A nanobody on a T9SS sorting domain: how changes at the interface play out

The starting design is a nanobody of 117 residues, and its partner is a T9SS type A sorting domain-containing protein from a bacterium of the genus Aequorivita. Domains of this family mark proteins for export through the type IX secretion system. Both chains are numbered sequentially from the first residue shown.

Target sequence: DCSLGTNDINEKLFSIYPNPVNEVLVLNGTKNIGKLKTQIYSTEGKILNTQHIDFNNQTSIDVSNLSSGIYFLKIGDESGRVEVKKFVKQ
Starting nanobody: QVQLVESGGGLVQSGDSLRLSCTASGRIPSFILMGWYRQAPGKRRELVADILNNEYYDYADSVKGRFTISRDNTKDTVYLQMNSLKPEDTAVYYCNALDIMQEKQYWGKGTQVTVSS

In silico complex, binder last:
């Protein structure tokens, strides 16, 4: 039995573009993943946006209301996988 | 590096409560999401609950109303209070820490929770 390690390397299933972004951030996956929960965090740790997405392999996230700065997109799926992507809002 | 140590697992009967603890040590980032995942035999690992800054909580639908996550920042410890336990809650429970800035995850070794009918 391979126990989960304390320092696992995250598998990367998603990409985002453009980065930097003005208004619309595209989330792209490498294959059908199903339902996702996305959250946008500020550098202070505040959750600014939460969305539930029926993800096929691409979706758009409206970030036009965010101030210029650095943000983090947390992406979770139904199986408990999590990724975080840094982006810069212009 | 972050090291995570879980405690509090055990064998209980349906309807009982347990409290899991996870203490983080090492160089703990200030922007860290901590939580609990579980894996039952033959099933995929699933999120149970996570917490950021004692203000930002998430729970699996199957545990809402029964489980409560909390964090004591003075001890770098996250707790999972599990009430009204069911046989379906039987699993190995793993502590998880996600360093959001560095996009790195850390996992504990897990603690077994077994709920008999």
């Amino acid at each position: 039995d391979c126990s989960l390690g304390t320092n696992d390397i995250n598998e990367k299933l998603f990409s985002i573009y453009p980065n930097p972004v003005n208004e619309v951030l595209v989330l792209n996956g490498t294959k059908n993943i199903g339902k996702l929960k996305t959250q946008i965090y500020s550098t202070e740790g505040k959750i600014l946006n939460t969305q539930h997405i029926d993800f096929n392999n691409q979706t758009s996230i409206d970030v036009s209301n965010l101030s210029s700065g650095i943000y983090f997109l947390k992406i979770g799926d139904e199986s408990g996988r999590v990724e975080v992507k840094k982006f810069v809002k212009q | 590096q972050v090291q995570l140590v879980e405690s509090g697992g055990g064998l209980v009967q349906s309807g009982d409560s347990l409290r899991l603890s996870c203490t983080a040590s090492g160089r703990i980032p200030s922007f860290i999401l901590m939580g609990w995942y579980r894996q039952a035999p033959g099933k995929r690992r699933e999120l149970v609950a996570d917490i950021l800054n004692n203000e930002y909580y998430d729970y699996a639908d199957s545990v809402k109303g029964r489980f409560t996550i909390s964090r004591d920042n003075t001890k770098d410890t996250v707790y999972l209070q599990m009430n009204s336990l069911k046989p379906e809650d039987t699993a190995v429970y793993y502590c998880n820490a996600l360093d959001i800035m560095q996009e790195k995850q850390y996992w504990g070794k897990g603690t077994q929770v077994t709920v008999s009918s």

All of this is computed, not measured: a structure prediction model's view of the interface, rather than a laboratory assay, decides how each change is labelled. Whether any of these proteins binds in reality is unknown.

Here is how the starting design sits. The target offers a strand surface with many lysines, with greasy and aromatic side chains set among them. Two binder acids in CDR2 meet that charge: D50 forms a salt bridge with target K74, and D58 forms one with target K37. Around them, binder F31 lies on G45 and F72, L33 on K74, L52 on Y41 and G45, and Y56 on G45, K46 and I47. From CDR3, I100 and M101 cover target F72, while L98 and E103 rest on V84. The framework helps at the edge, with Y37 on G80 and R44 on S79. Each trial below alters the parent sequence, meaning the best design so far, and a variant replaces the parent only if it is predicted to do better.

Trial 1 is F31L, in CDR1. Binding strength for this variant seems level with the parent sequence, by prediction, so the parent stays. The phenylalanine sits on target G45 and F72; the leucine sits on T43 instead. Elsewhere I100 picks up Y41, and W107 lets go of D8. One plausible reading is that a greasy side chain is enough here, with or without a ring.

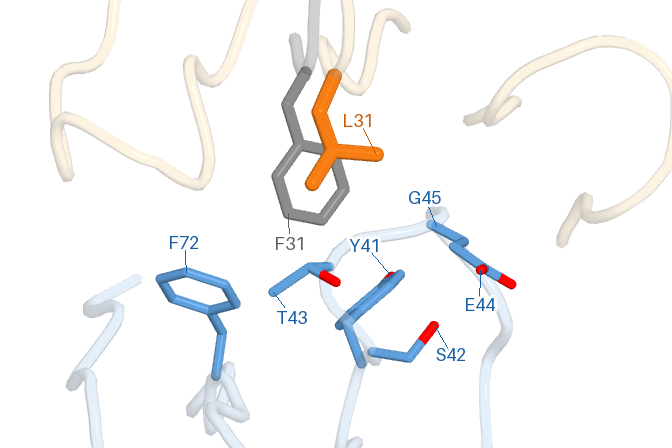
F31L in close-up, old side chain gray, new one orange, and target residues including T43, G45 and F72 in blue. Throughout, dashed lines are the polar contacts of just the one model drawn; the text goes by what most predictions agree on, which may be fewer bonds.

Trial 2 joins two changes, Y56W in CDR2 and Y106W in CDR3. Against the target, the Y56W/Y106W form is predicted to perform on a par with the parent sequence, which is kept. W56 rests on the same G45, K46 and I47 that Y56 covered. At 106 the contact is marginal before and after, moving from N7 to T6. Swapping one large aromatic for another probably changes little at 56.

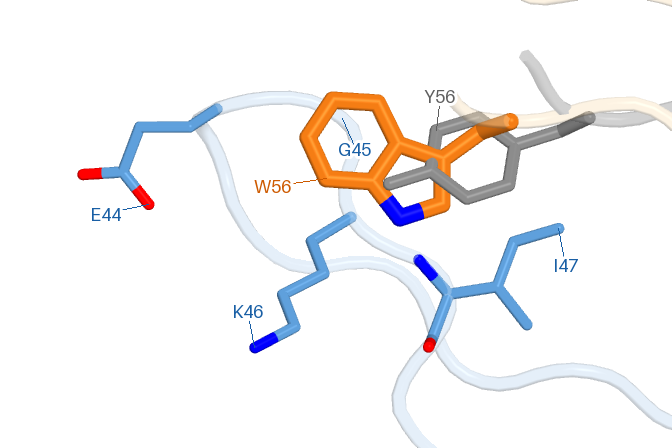
Y56W in close-up, with target residues E44, G45, K46 and I47.

Trial 3 is K104V, in CDR3. Its predicted consequence for complex formation is no difference, and the parent sequence carries on. Neither the lysine nor the valine holds a steady contact with the target, which would explain the quiet result. The only loss is W107's packing on D8.

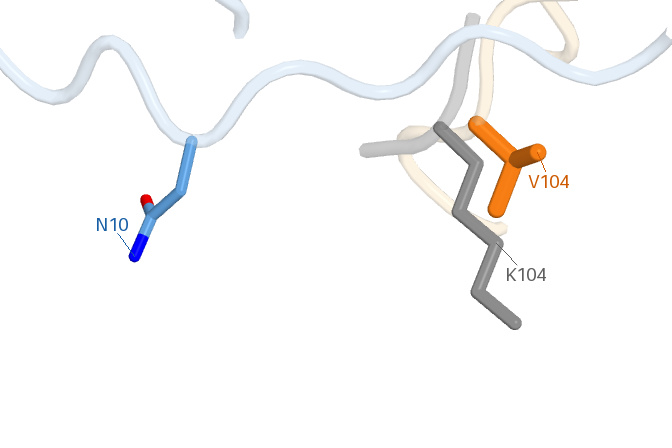
K104V in close-up, with target residue N10.

Trial 4 is L52S/N54A, both in CDR2. The predicted affinity flag is up, by a large margin, and this variant becomes the new parent sequence. L52 packs on target Y41 and G45; S52 keeps G45 and adds a hydrogen bond from its side chain to the G45 backbone. N54 has no steady contact, while A54 packs on G45. L33 also reaches Y41 and I100 reaches V84, although L98 loses V84, Y94 loses L4, and E103 now lies near the like-charged E83. Small side chains may let the loop settle against the glycine, but the two changes come together and neither can claim the gain.

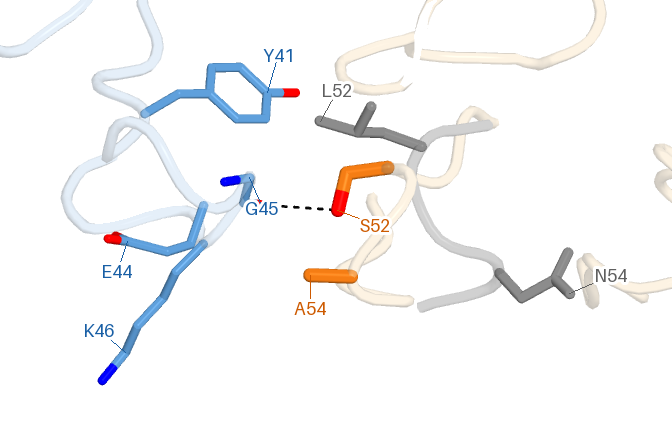
L52S and N54A in close-up, with target residues Y41, E44, G45 and K46.

Trial 5 is D50L/N53V, again in CDR2. Binding strength for this variant seems far lower than for the parent sequence, by prediction, so the parent stands. In the parent, D50 holds its salt bridge with target K74, and the N53 side chain hydrogen-bonds to the backbone of E44. With the changes in place the model no longer settles on a trustworthy arrangement, so the new contacts cannot be read. Losing the negative charge opposite a lysine is a likely contributor, though the pair is not separated.

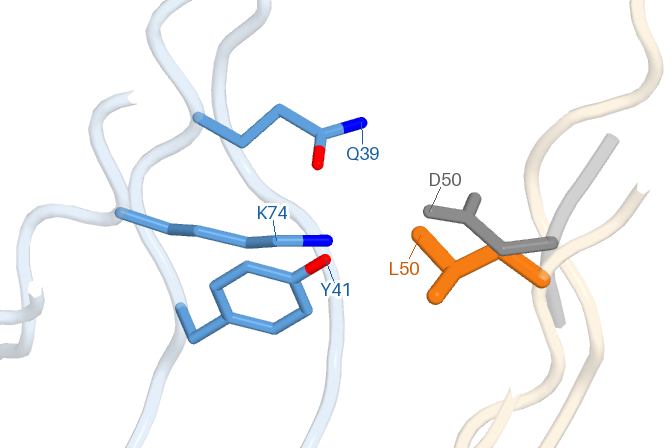
D50L in close-up, with target residues Q39, Y41 and K74.

Trial 6 is L33E/D58T, one change in CDR1 and one in CDR2. Against the target, this form is predicted to perform worse than the parent sequence, which is retained. E33 does find partners, a hydrogen bond to Y41 and a salt bridge with K74. But D58 gives up its salt bridge with K37 and its hydrogen bond to Q39, and T58 only grazes those residues. The side-chain hydrogen bonds from S52 to G45 and from N53 to E44 go too. Perhaps the new charge pair does not repay the one given up.

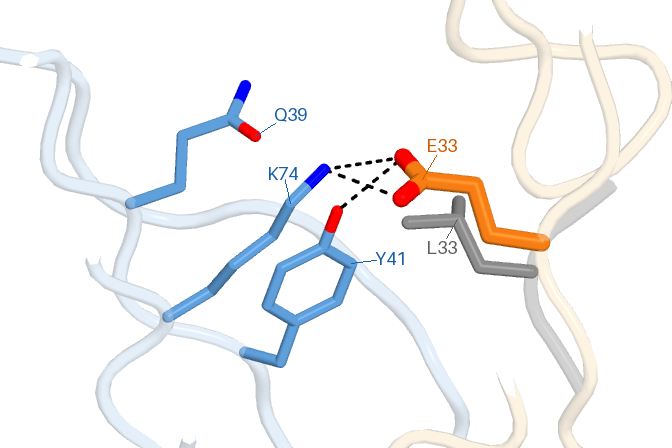
L33E in close-up, with target residues Q39, Y41 and K74.

Trial 7 is I100L, in CDR3. Its predicted consequence for complex formation is a gain, a plain one, and L100 enters the parent sequence. Both side chains pack on target F72 and V84, so the direct contacts do not tell them apart. The pose shifts, however: Y37 gains V82 and R45 gains hydrogen bonds with G80, while F31 loses Y41 and G45 and N53 loses its bond to E44. The different branching of leucine may suit this greasy patch better.

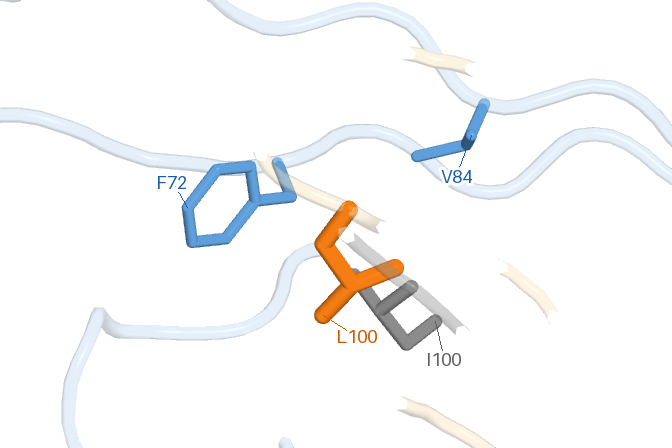
I100L in close-up, with target residues F72 and V84.

Trial 8 is M101F/Q105D, both in CDR3. The predicted affinity flag is flat, and the parent sequence is unchanged. M101 packs on target F72 and K86; F101 keeps only F72. Q105 has a side-chain hydrogen bond to the V82 backbone, and D105 scarcely meets V82. E103 also leaves K86, while F31 regains G45. These losses look as if they should cost something, and the contacts do not explain why the prediction stays level.

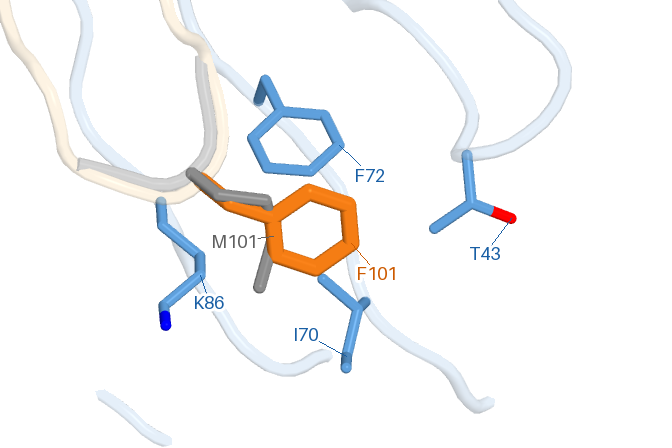
M101F in close-up, with target residues T43, I70, F72 and K86.

Trial 9 is D50V/L100K, in CDR2 and CDR3. Binding strength for this variant seems far lower than for the parent sequence, by prediction, and the parent remains. D50 had its salt bridge with target K74, and L100 its packing on F72 and V84. Once more no dependable arrangement emerges, so there are no new contacts to interpret. The change removes an acid facing a lysine and places a charge on a greasy patch; either could plausibly hurt, and the trial cannot say which matters more.

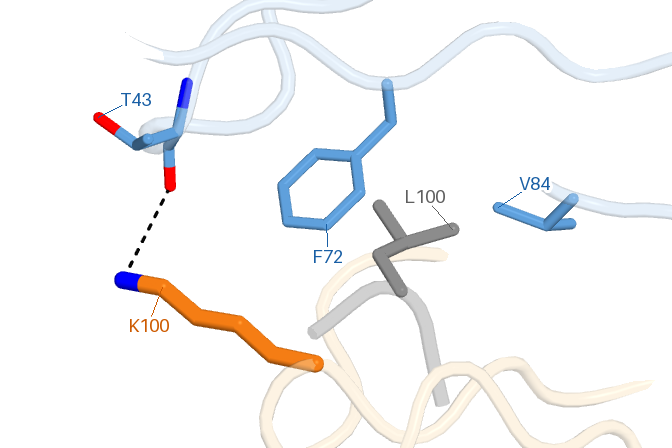
L100K in close-up, with target residues T43, F72 and V84.

Trial 10 is L100V, a single change in CDR3. Against the target, this form is predicted to perform worse than the parent sequence, which holds its place. L100 covers F72 and V84, and V100 keeps only F72. R45 also loses contacts at G80 and L98 loses V82, even as F31 gains S42 and G45 and N53 recovers its bond to E44. The shorter valine probably fills the patch less well.

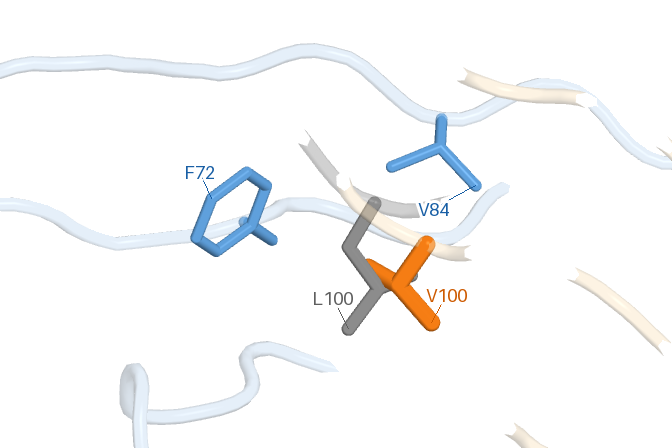
L100V in close-up, with target residues F72 and V84.

Trial 11 is L100I/K104E, both in CDR3. The predicted consequence for complex formation is a large loss, and the parent sequence stays. I100 still packs on target F72 and V84, while K104 trades a faint touch on V84 for no steady contact as E104. The pose shifts, with R45 losing its hydrogen bonds to G80 and Y37 losing V82. Trial 7 already favors leucine over isoleucine, but the drop here is larger than that step would suggest, so K104E may add to it. The contacts do not show how.

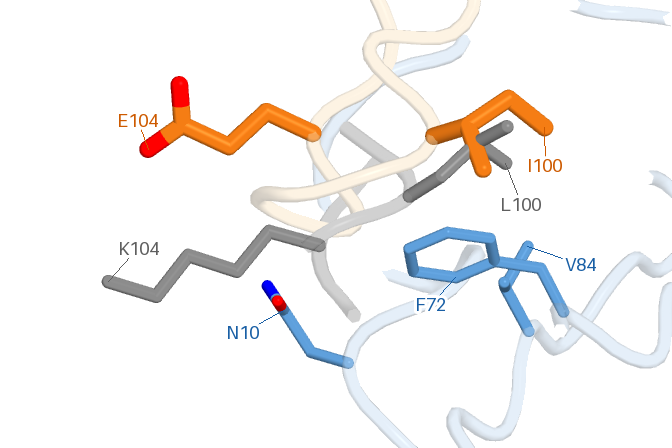
L100I and K104E in close-up, with target residues N10, F72 and V84.

Trial 12 is Y57P/L100F, in CDR2 and CDR3. The predicted affinity flag is down, a plain drop, and the parent sequence is kept. Position 57 grazes target I47 before and after. F100 holds F72 and V84 and adds Y41, yet R45 loses its packing on G80 and E103 its packing on K86. The bulkier ring may disturb its neighbors, though the proline could share the blame.

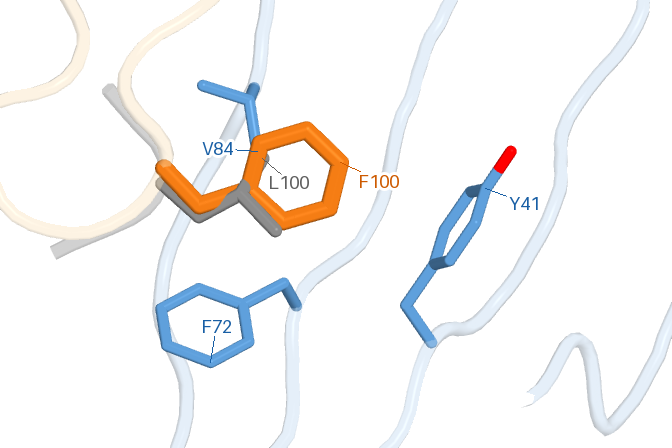
L100F in close-up, with target residues Y41, F72 and V84.

Trial 13 is Y56N, in CDR2. Binding strength for this variant seems level with the parent sequence, by prediction, so nothing is carried forward. Y56 packs on target K46 and I47; N56 does the same and adds a side-chain hydrogen bond to the I47 backbone. The polar contact may simply make up for the missing ring.

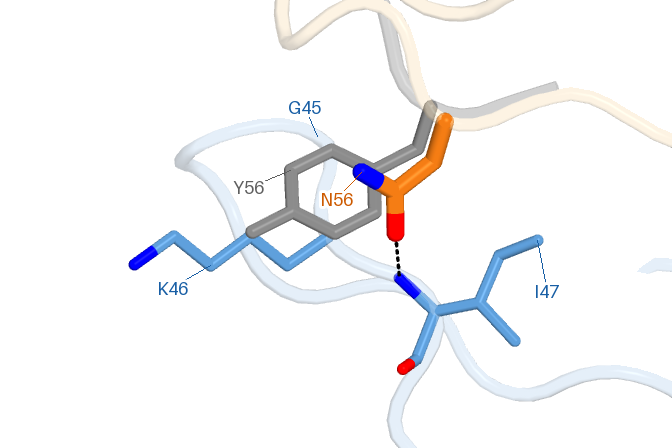
Y56N in close-up, with target residues G45, K46 and I47.

Trial 14 is L33Y, in CDR1. Against the target, this form is predicted to perform far worse than the parent sequence, which stays. On paper Y33 gains, keeping the packing on Y41 and K74 and adding a hydrogen bond to Y41. But the pose moves: F31 leaves T43 and R45 loses its hold on G80, while I32 turns up on Y41 and G45. The larger side chain probably does not fit without pushing the binder aside.

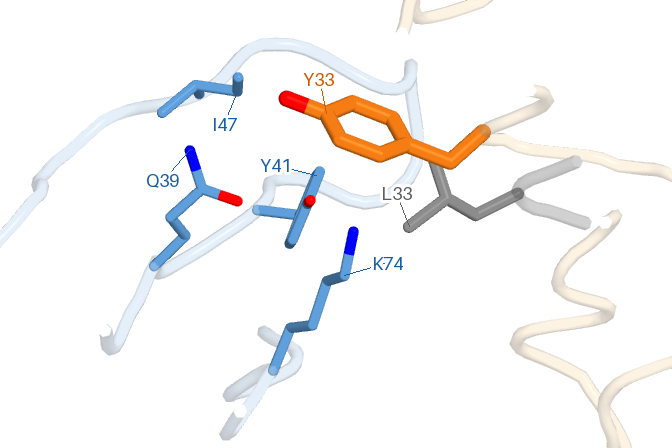
L33Y in close-up, with target residues Q39, Y41, I47 and K74.

Trial 15 is L33R/L100I, in CDR1 and CDR3. The predicted consequence for complex formation is a large loss, and the parent sequence continues. L33 packs on target Y41 and K74; R33 keeps Y41, gains I47 and hydrogen bonds to Y41 and the G45 backbone, but drops K74. I100 loses V84 and takes Y41, and S52 loses its bond to G45. A positive charge suits this lysine-rich surface poorly, which may matter alongside the return to isoleucine.

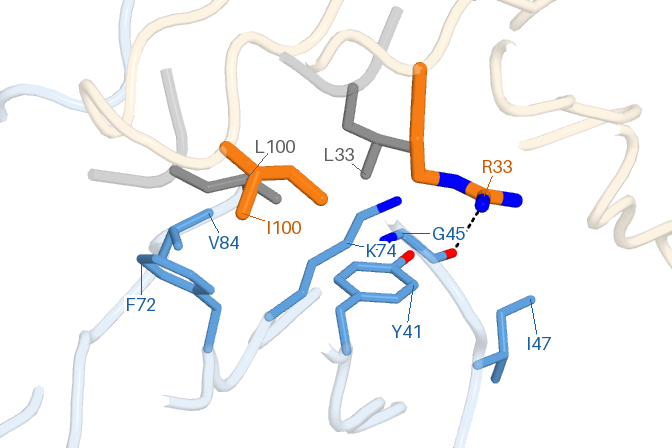
L33R and L100I in close-up, with target residues Y41, G45, I47, F72, K74 and V84.

Trial 16 is A54P/Y56E, both in CDR2. The predicted affinity flag is flat, so the parent sequence is unaltered. A54 packs on target G45, and P54 has no steady contact. E56 keeps Y56's packing on K46 and I47 and adds a side-chain hydrogen bond to the I47 backbone. An acid beside a lysine is reasonable chemistry, and it may offset what is lost at 54.

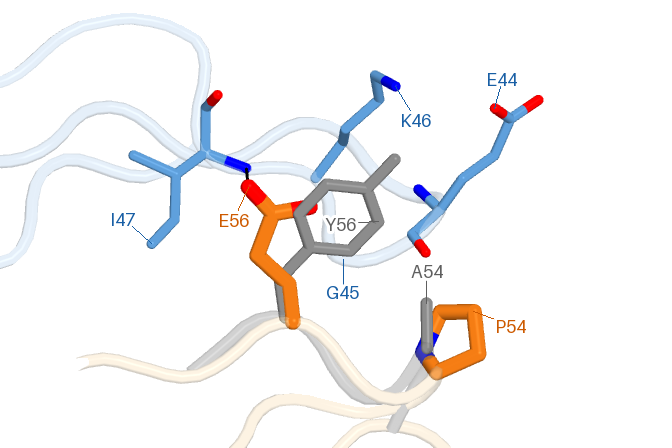
A54P and Y56E in close-up, with target residues E44, G45, K46 and I47.

Trial 17 is F31E/S52D, in CDR1 and CDR2. Binding strength for this variant seems far lower than for the parent sequence, by prediction, and the parent stands. F31 packs on target T43, whereas E31 only brushes E44 and G45. S52 loses its hydrogen bond to the G45 backbone, and D52 packs on Y41 and I47. The pose shifts and L33 leaves K74. Placing an acid near target E44 is a plausible problem, but the two changes are not separated.

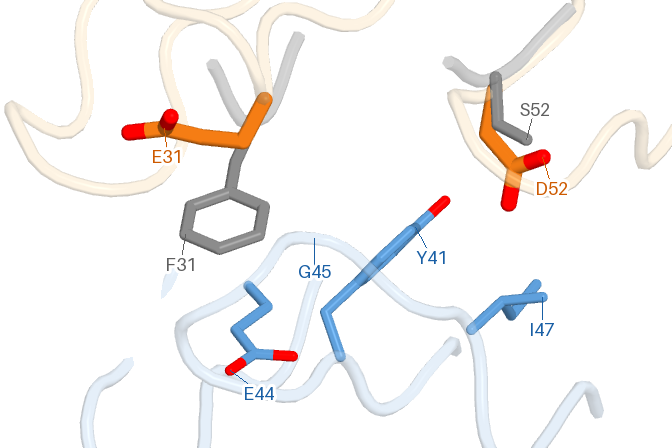
S52D and F31E in close-up, the old binder laid onto the new pose, with target residues Y41, E44, G45 and I47.

Trial 18 is S52F/Y56E, both in CDR2. Against the target, this form is predicted to perform better than the parent sequence, a plain gain, and it becomes the new parent. F52 packs on the same Y41 and G45 as S52 but without the hydrogen bond to G45. E56 stays on K46 and gives up I47. N53 regains its bond to the E44 backbone and L98 regains V84, while L33 loses K74 and A54 loses G45. Since Y56E came out level beside A54P, the aromatic ring against Y41 is the likelier source, though no trial tests it alone.

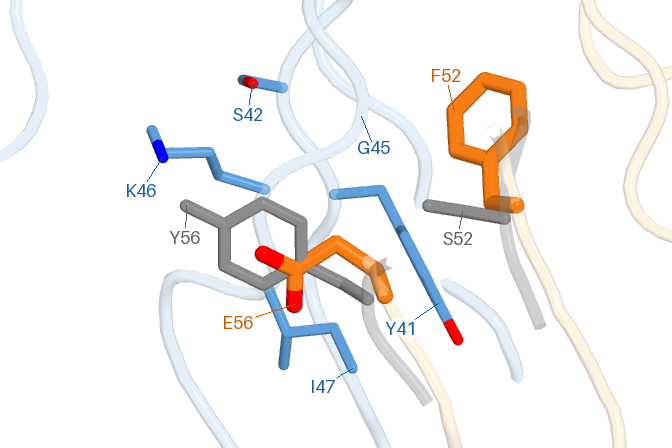
S52F and Y56E in close-up, with target residues Y41, S42, G45, K46 and I47.

Trial 19 is F31Y/Y106W, in CDR1 and CDR3. The predicted consequence for complex formation is no difference, and the parent sequence stays. Y31 packs on target T43 and F72 just as F31 does. Y106 packs on D8, and W106 has no steady contact. The N53 bond to E44 and a salt bridge between E103 and K12 also disappear, so the level result is not fully explained. At 31, at least, one aromatic replaces another with its contacts intact.

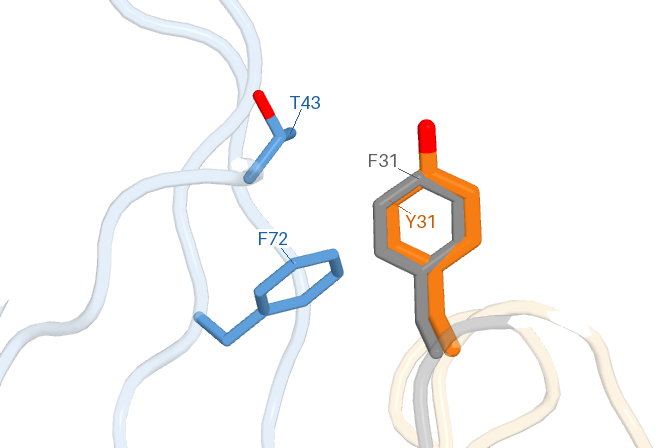
F31Y in close-up, with target residues T43 and F72.

That is the last trial, and the best design overall is the variant from trial 18. It carries L52F, N54A, Y56E and I100L relative to the start, and is predicted to bind far better than the starting design.

Final nanobody: QVQLVESGGGLVQSGDSLRLSCTASGRIPSFILMGWYRQAPGKRRELVADIFNAEEYDYADSVKGRFTISRDNTKDTVYLQMNSLKPEDTAVYYCNALDLMQEKQYWGKGTQVTVSS

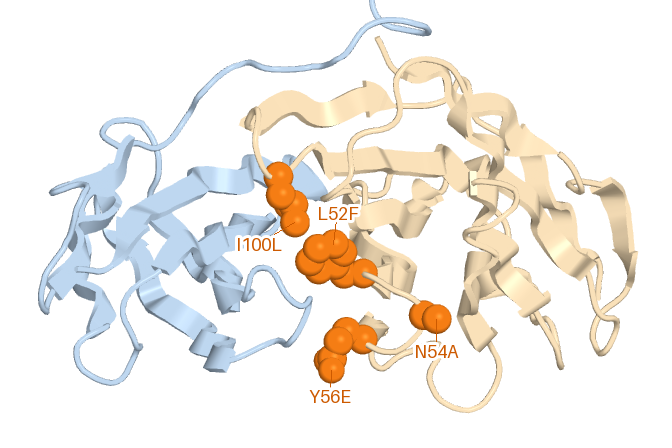
The whole final complex, target pale blue and binder pale orange, with the side chains that differ from the start as orange spheres.

So what does this target want from a binder? The predictions favor acids placed against its lysines. Keep D50 opposite K74: both variants without it collapse, though each carries a second change. D58 opposite K37 also looks worth keeping, on the thinner evidence of one paired trial.

They favor leucine at 100, over F72 and V84. Isoleucine and valine do worse when tested singly, and phenylalanine and lysine do worse in pairs. Leucine also looks best at 33, where glutamate, tyrosine and arginine all fall short even as they form new polar contacts. A new hydrogen bond is no promise of a better design if the rest of the interface moves.

Position 31 accepts leucine or an aromatic; avoid an acid there, with the caution that glutamate was tried only alongside S52D. Position 52 is less settled: serine and then phenylalanine each arrive in winning pairs, while aspartate sits in a losing one. Position 56 is forgiving, taking tryptophan, asparagine or glutamate without a predicted penalty.

Toward the edge, 101, 105 and 106 tolerate the changes tried. Position 104 accepts valine, but glutamate there is suspect. Before anything else, the predictions favor protecting the acid at 50 and the leucines at 33 and 100, and exploring around them.